The target was the CXXX repeat peptide modification system protein of Ruminiclostridium herbifermentans, possibly just one domain of it: MKEFIGKVTEEEKNEMLNLHKKKMGLEELPSRLDSIGLSDITKNIVLEKIILESQKVKADVQAWWNRMFEKYNWKKEEGKACHINFETREIFFD

The starting binder was a nanobody: QVQLVESGGGLVQAGDSLRVSCAGSGFDFSNHALGWFRQAPGKEREFVASISSDGRTKYADSVRGRFTISRDNAESMMYLQMNSLKPEDTAVYYCAADVDDSSVDDYGDFYLYWGQGTQVTVSS

Structure prediction before any mutation:
Amino acid sequence: MKEFIGKVTEEEKNEMLNLHKKKMGLEELPSRLDSIGLSDITKNIVLEKIILESQKVKADVQAWWNRMFEKYNWKKEEGKACHINFETREIFFD
Amino acid sequence: QVQLVESGGGLVQAGDSLRVSCAGSGFDFSNHALGWFRQAPGKEREFVASISSDGRTKYADSVRGRFTISRDNAESMMYLQMNSLKPEDTAVYYCAADVDDSSVDDYGDFYLYWGQGTQVTVSS
């Protein structure tokens, strides 16, 4: 049950698409570390870097949503997820 | 090394209750928001519930009022109490940890750590 709430510009969509790609890439890395023949110390150092970069991406995603809600005056609805369709640039509550 | 391990799944009848647990190791549980997700056969993984380190919770509409998430930071445990179970609740249940302790009301959740899952089967 998706509720259409608005549409963003191409530039705004591209910003979130880039963040989405970074998030997807970071999500894959911890399991890939387990498959590499690195020492436990080296794995922990690399994992700390992955965590820090993931925290930066998370903050950028939150800032993007905050800017969109502010710019377009959308009303937040508690308990609903907010989605973007990257082909149409449309925003939905689900 | 960060590990999340689920337990407590099983086969129950519709209307029964079941409690699943998640044990964490290799990180400080109190610095992270936590969540439960589930994946039914042939379906995509879906959000079930989340809880911040200070106890604020969020639930999917399909489970609100029936499921209760909780955490014990001192023991590095998270729990999901599932009441009034329905056949549509049948799934593999995964625990997950966010990269930090951001508000569960924000749209920017980022679950980096995942468990291997525990099967919950609800027969009619």

The site lay mainly on helices, where the binder's CDR3 loop met charged and greasy surfaces. Asp98, Asp100 and Ser102 converged on the target's Lys58, Tyr107 rested against its Trp65 and Phe69, and Leu112 covered its Pro30, Ile50 and Ile51. Numbering is sequential along each chain, not an antibody scheme. Residues from 98 upward are the binder's, and lower ones are the target's unless stated otherwise.

All structures and outcomes here were computed, and none was tested by experiment. Each trial edited the template, the best design so far, and was compared with it.

With D109V, in trial 1, the binder was predicted to hold the target less firmly. No reliable pose emerged. Asp109 had hydrogen-bonded to Lys23 through its backbone, which valine also has, so that contact did not explain the loss.

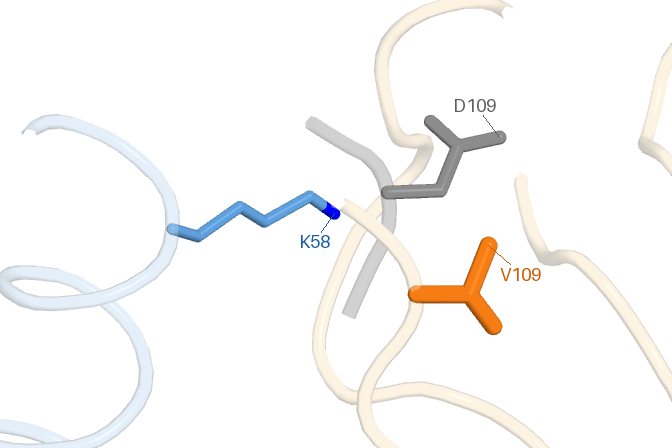
D109V near the target's Lys58, with the old side chain gray, the new one orange and target residues blue. These views use one predicted model apiece and draw its polar contacts as dashes; some don't hold up in repeat predictions, and the text doesn't count them.

Once the binder acquired D98E, D100Y and Y107H in trial 2, the modelled complex was far less stable. Its pose was uncertain. Both aspartates had formed salt bridges with Lys58, so lengthening one and removing the other's charge may have disturbed that pairing, while histidine offered Trp65 a smaller ring.

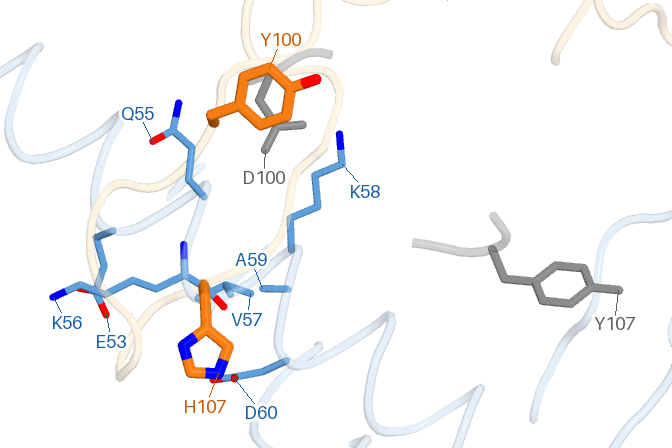
Y107H and D100Y laid onto the template's pose, near the target's Gln55 and Lys58.

The S102E and Y107A variant of trial 3 was predicted to bind worse. It had no dependable pose. Ser102 had hydrogen-bonded to Lys58, and Tyr107 had touched Trp65, Phe69, Lys76 and Cys82. Alanine could hardly cover that surface, though its effect was not isolated.

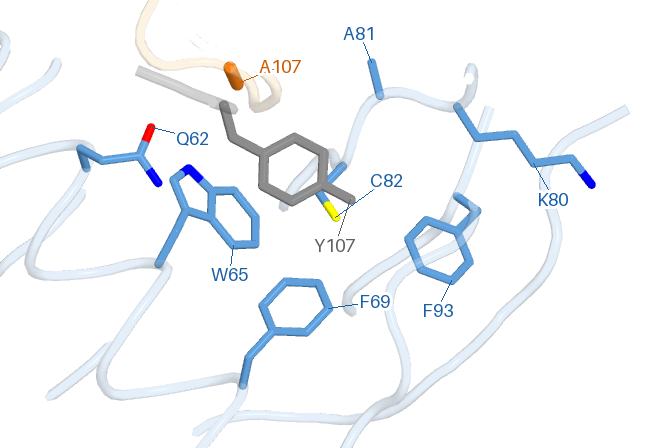
Y107A with the target's Gln62, Trp65 and Phe69.

With D100V, S102M and F110L, trial 4 gave a weaker computed hold. Two polar partners of Lys58 became hydrophobic, and the ring lying between Lys23 and Val57 was removed. Without a trustworthy pose, these possible costs could not be separated.

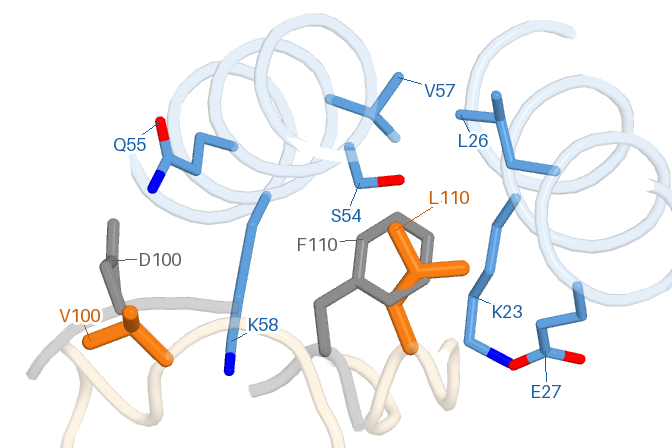
F110L and D100V with the target's Lys23, Val57 and Lys58.

Trial 5 introduced V104P, Y107W and F110I, and the predicted complex was more stable. The pose shifted. Trp107 left the tyrosine's patch to hydrogen-bond with His20 and lie against Lys23, Ile84 and Phe86. Ile110 kept most of the phenylalanine's neighbours, and Pro104 grazed Ala81 and Cys82, where valine had made no steady contact. A broader ring and a stiffer loop may have outweighed the bonds that the Asp100 and Ser102 side chains lost with Lys58. All three edits entered the template.

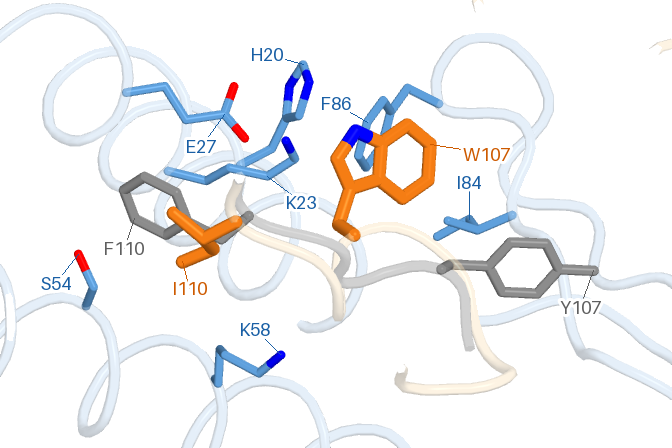
Y107W and F110I, with the old binder laid onto the new pose, near the target's His20, Lys23 and Phe86.

In trial 6, L112Q was predicted to make binding much worse. The binder could no longer be placed with confidence. Leu112 had sat on Pro30, Ile50 and Ile51, which offer an amide no side-chain hydrogen bonds, so this single edit suggested a need for a nonpolar residue.

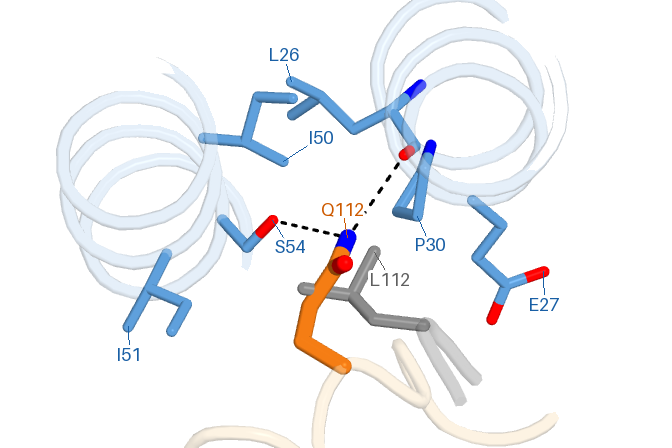
L112Q with the target's Pro30, Ile50 and Ile51.

With V99W and D100Q, in trial 7, the modelled binder held on far less firmly. Val99 had fitted among Ile51, Ser54, Gln55 and Lys58, whereas tryptophan reached only Ile51 and Gln55, perhaps being too bulky. Gln100 gave up the aspartate's hydrogen bond to Gln55 and made a backbone bond to Lys58.

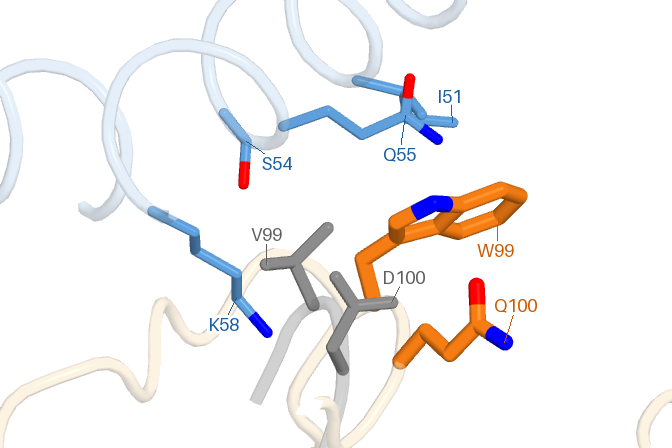
V99W and D100Q with the target's Ile51, Gln55 and Lys58.

After D106K, W107L and D109N in trial 8, the complex was expected to be less stable. Lys106 gained a salt bridge with Asp94 but lost the aspartate's bonds to Trp65, His83 and Ile84. Leu107 touched only His20, and Asn109 lost the backbone bond to Lys23. The new charge pairing apparently did not repay these losses.

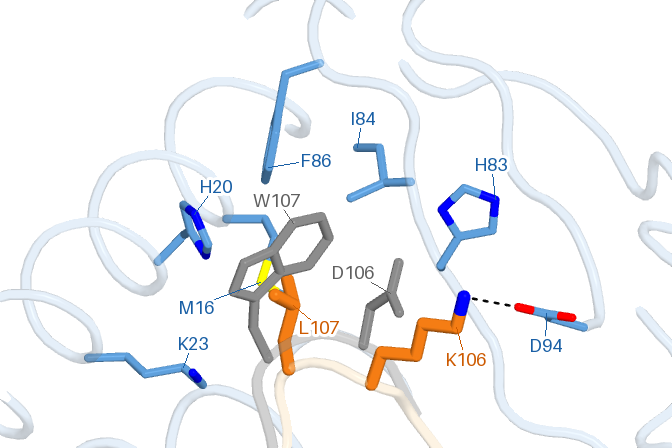
D106K and W107L with the target's His20, His83 and Asp94.

The G108I variant of trial 9 was predicted to bind better. Glycine had supplied only a backbone hydrogen bond to Lys58, whereas isoleucine nestled against Lys23, Lys58 and Val61. Lysine has a long hydrocarbon stem, so even this charged surface could accept a greasy partner. The pose shifted, bringing Trp107 onto Gln62, Trp65 and Phe69. Added packing or a less flexible loop probably helped, and the edit was kept.

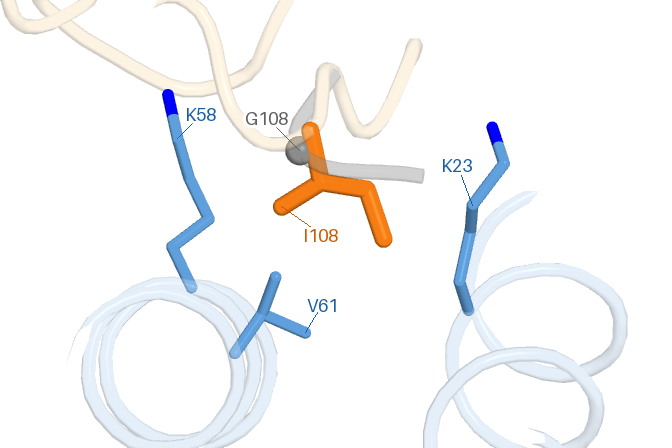
G108I with the target's Lys23, Lys58 and Val61.

With D105F and Y111F, in trial 10, the predicted hold was much weaker. No convincing pose was found. Phenylalanine could not replace the salt bridge from Asp105 to Lys76, a plausible cost. Tyr111 had bonded to Glu27 through its backbone, so the role of its hydroxyl was unclear.

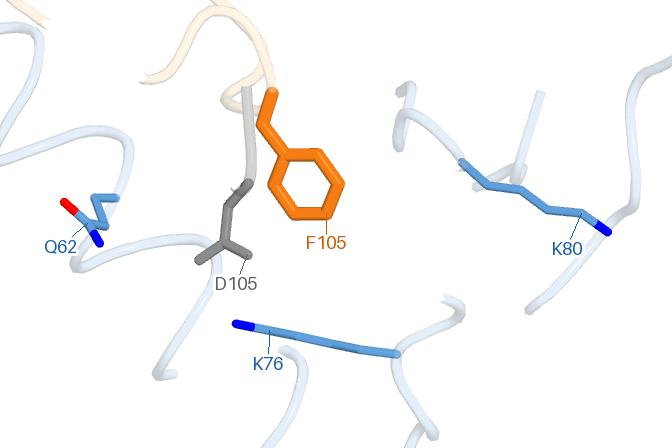
D105F laid onto the template's pose, near the target's Gln62 and Lys76.

When the binder took on D105E, Y111R and L112K in trial 11, the computed complex was far less stable. Its pose was again unreliable. Position 105 stayed acidic, but 111 lost its ring, and a charge replaced the leucine facing Pro30, Ile50 and Ile51, echoing the mismatch suspected for glutamine.

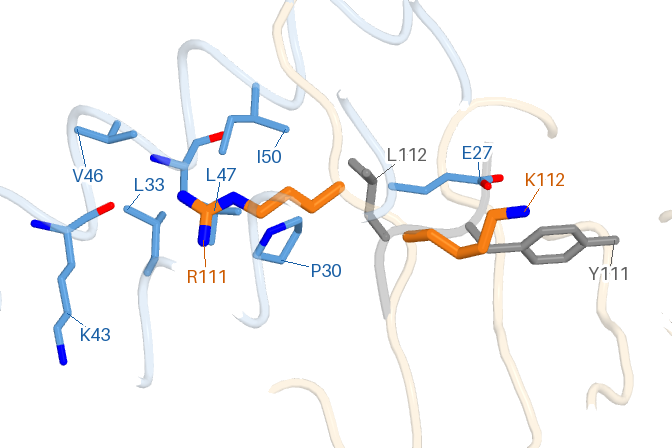
L112K and Y111R laid onto the template's pose, near the target's Glu27, Pro30 and Ile50.

Trial 12 paired D105E with L112V, and the variant was predicted to bind better. Locally, contacts thinned: Glu105 only brushed Gln62 and Lys76, and Val112 kept just Ile50. However, the binder's framework Arg45 gained a salt bridge with Glu28 and a hydrogen bond to the Glu27 backbone, while Tyr113 met Ile51. The smaller valine may have let the framework approach, though neither edit was tested alone. Both joined the template.

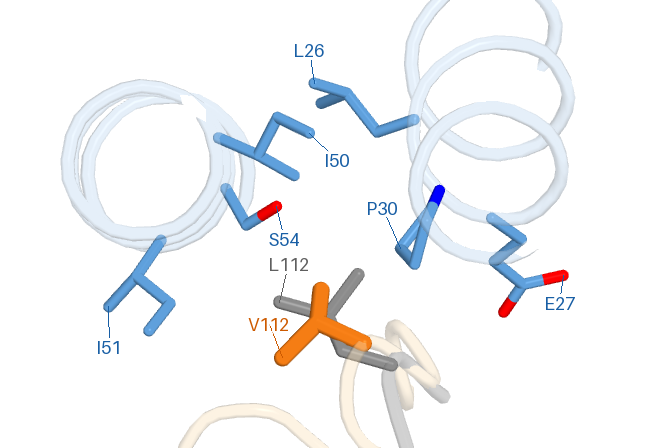
L112V with the target's Pro30, Ile50 and Ile51.

With R56Y, W107S and I110M, in trial 13, the binder was expected to hold far less firmly. No credible pose remained. The binder's Arg56, in CDR2, had only skimmed Gly79, but Trp107 had spanned a surface including Val61, Trp65 and Phe69. Shrinking it to serine seemed the likeliest cost, although flexible methionine may also have fitted poorly beside Val57.

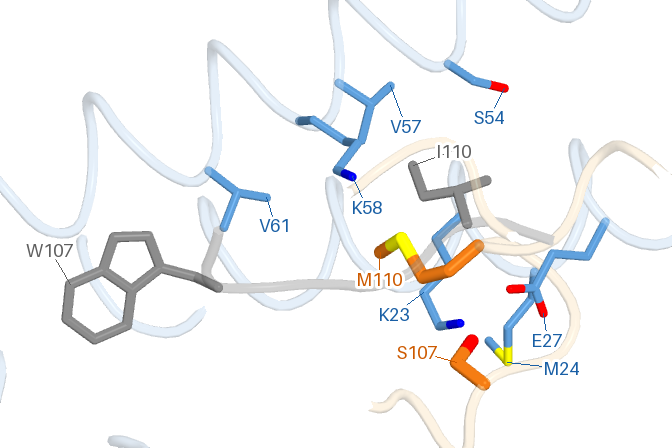
I110M and W107S laid onto the template's pose, near the target's Lys23, Val57 and Val61.

With S103T and D109V added in trial 14, the modelled complex became more stable. Ser103 had lacked a steady contact, while threonine, one methyl larger, leaned on Lys58 and Gln62. Val109 kept the backbone bond to Lys23. Asp100 regained its salt bridge with Lys58, although Asp106 lost one and Trp107 left Gln62 and Phe69. Both edits were carried forward. D109V had been unfavorable in trial 1, so its effect evidently depended on the surrounding loop, or threonine compensated for it.

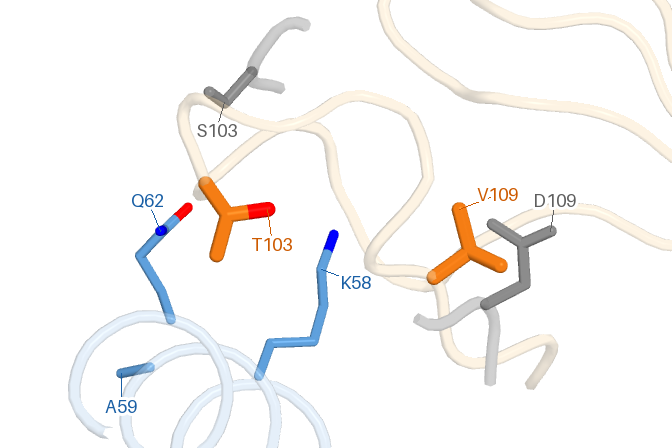
D109V and S103T with the target's Lys58 and Gln62.

The D98N, I110L and Y111F variant of trial 15 was predicted to bind much worse. These modest-looking changes left no secure pose. Asparagine removed the charge that paired with Lys58, leucine moved the branch that had fitted near Ser54 and Val57, and the ring beside Glu27 lost its hydroxyl. Any of them could have mattered.

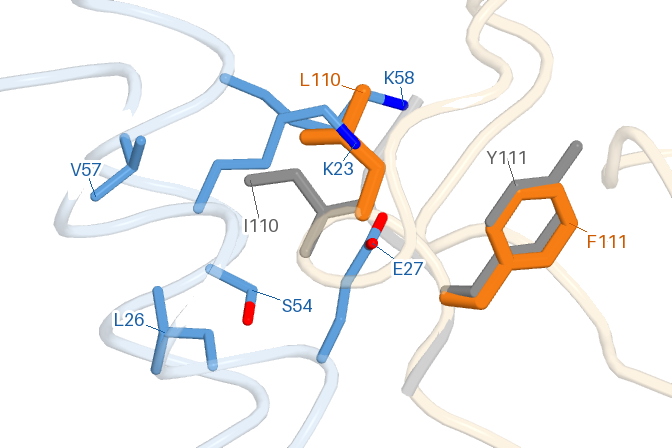
I110L and Y111F laid onto the template's pose, near the target's Glu27, Ser54 and Val57.

With P104V, I108G and V112L, in trial 16, the computed hold was far weaker. Val104 still touched Gln62, but Gly108 scarcely reached Lys58 and Val61. Leu112 met Ile51 instead of Ile50, the pose moved, and the binder's Arg45 lost its bonds to Glu27, Glu28 and Ser31. This fitted the earlier readings of positions 108 and 112.

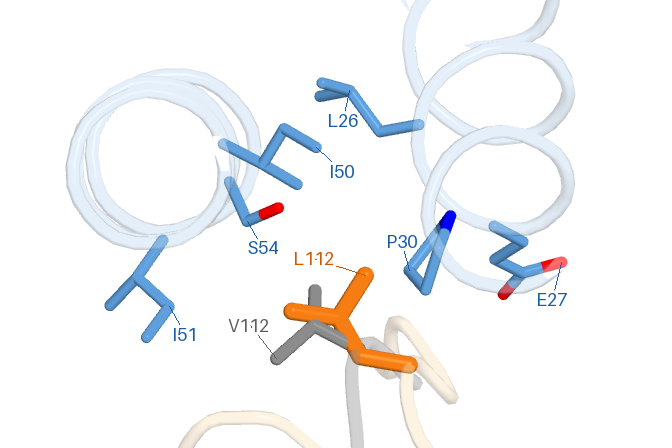
V112L with the target's Pro30, Ile50 and Ile51.

After D98E and T103S in trial 17, the predicted complex was much less stable. The pose could not be trusted. Glutamate kept the charge but perhaps overshot Lys58, and serine lacked the methyl of the threonine that had touched Lys58 and Gln62.

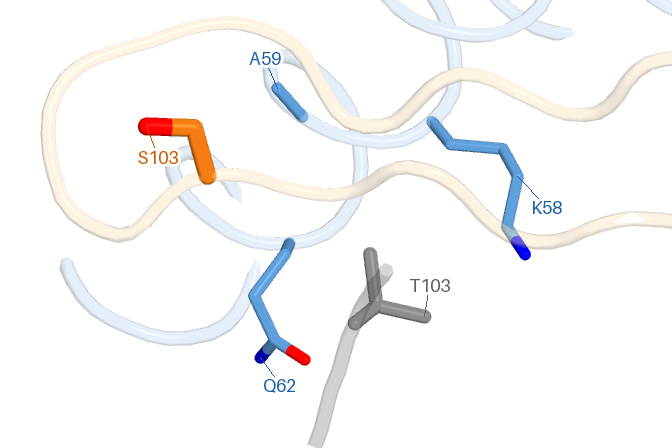
T103S laid onto the template's pose, near the target's Lys58 and Gln62.

The best design came from trial 14 and carried S103T, V104P, D105E, Y107W, G108I, D109V, F110I and L112V. Its predicted interface was confident and far better than the starting one: QVQLVESGGGLVQAGDSLRVSCAGSGFDFSNHALGWFRQAPGKEREFVASISSDGRTKYADSVRGRFTISRDNAESMMYLQMNSLKPEDTAVYYCAADVDDSTPEDWIVIYVYWGQGTQVTVSS

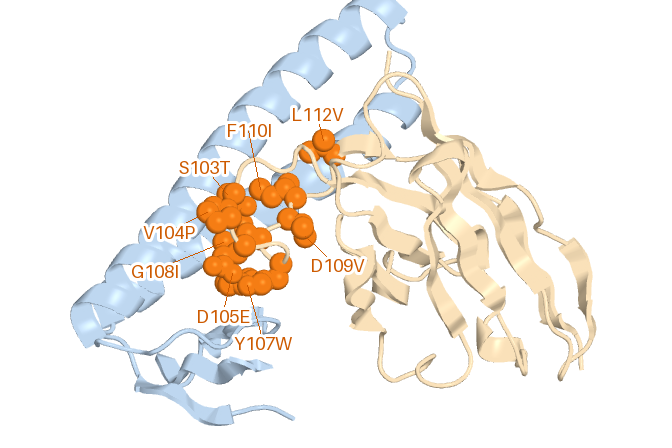
The final complex, with the target pale blue, the binder pale orange and side chains changed from the start as orange spheres.

The predictions favored a binder that surrounded Lys58 with both charge and packing: aspartates at 98 and 100 for its amino group, and compact, branched Val99, Thr103, Ile108 and Ile110 along its length. They also favored tryptophan at 107 against Trp65, proline at 104 beside Gln62, an acid at 105 facing Lys76, and tyrosine at 111 on Glu27. A small hydrophobic residue at 112 suited Ile50, with the binder's Arg45 reaching Glu28.

The clearest lessons, from single edits, were to prefer isoleucine over glycine at 108 and to avoid a polar residue at 112. Combined edits argued more tentatively against altering Asp98 or Asp100, enlarging Val99, shrinking the ring at 107, or replacing Ile110 or Tyr111, even with close chemical relatives.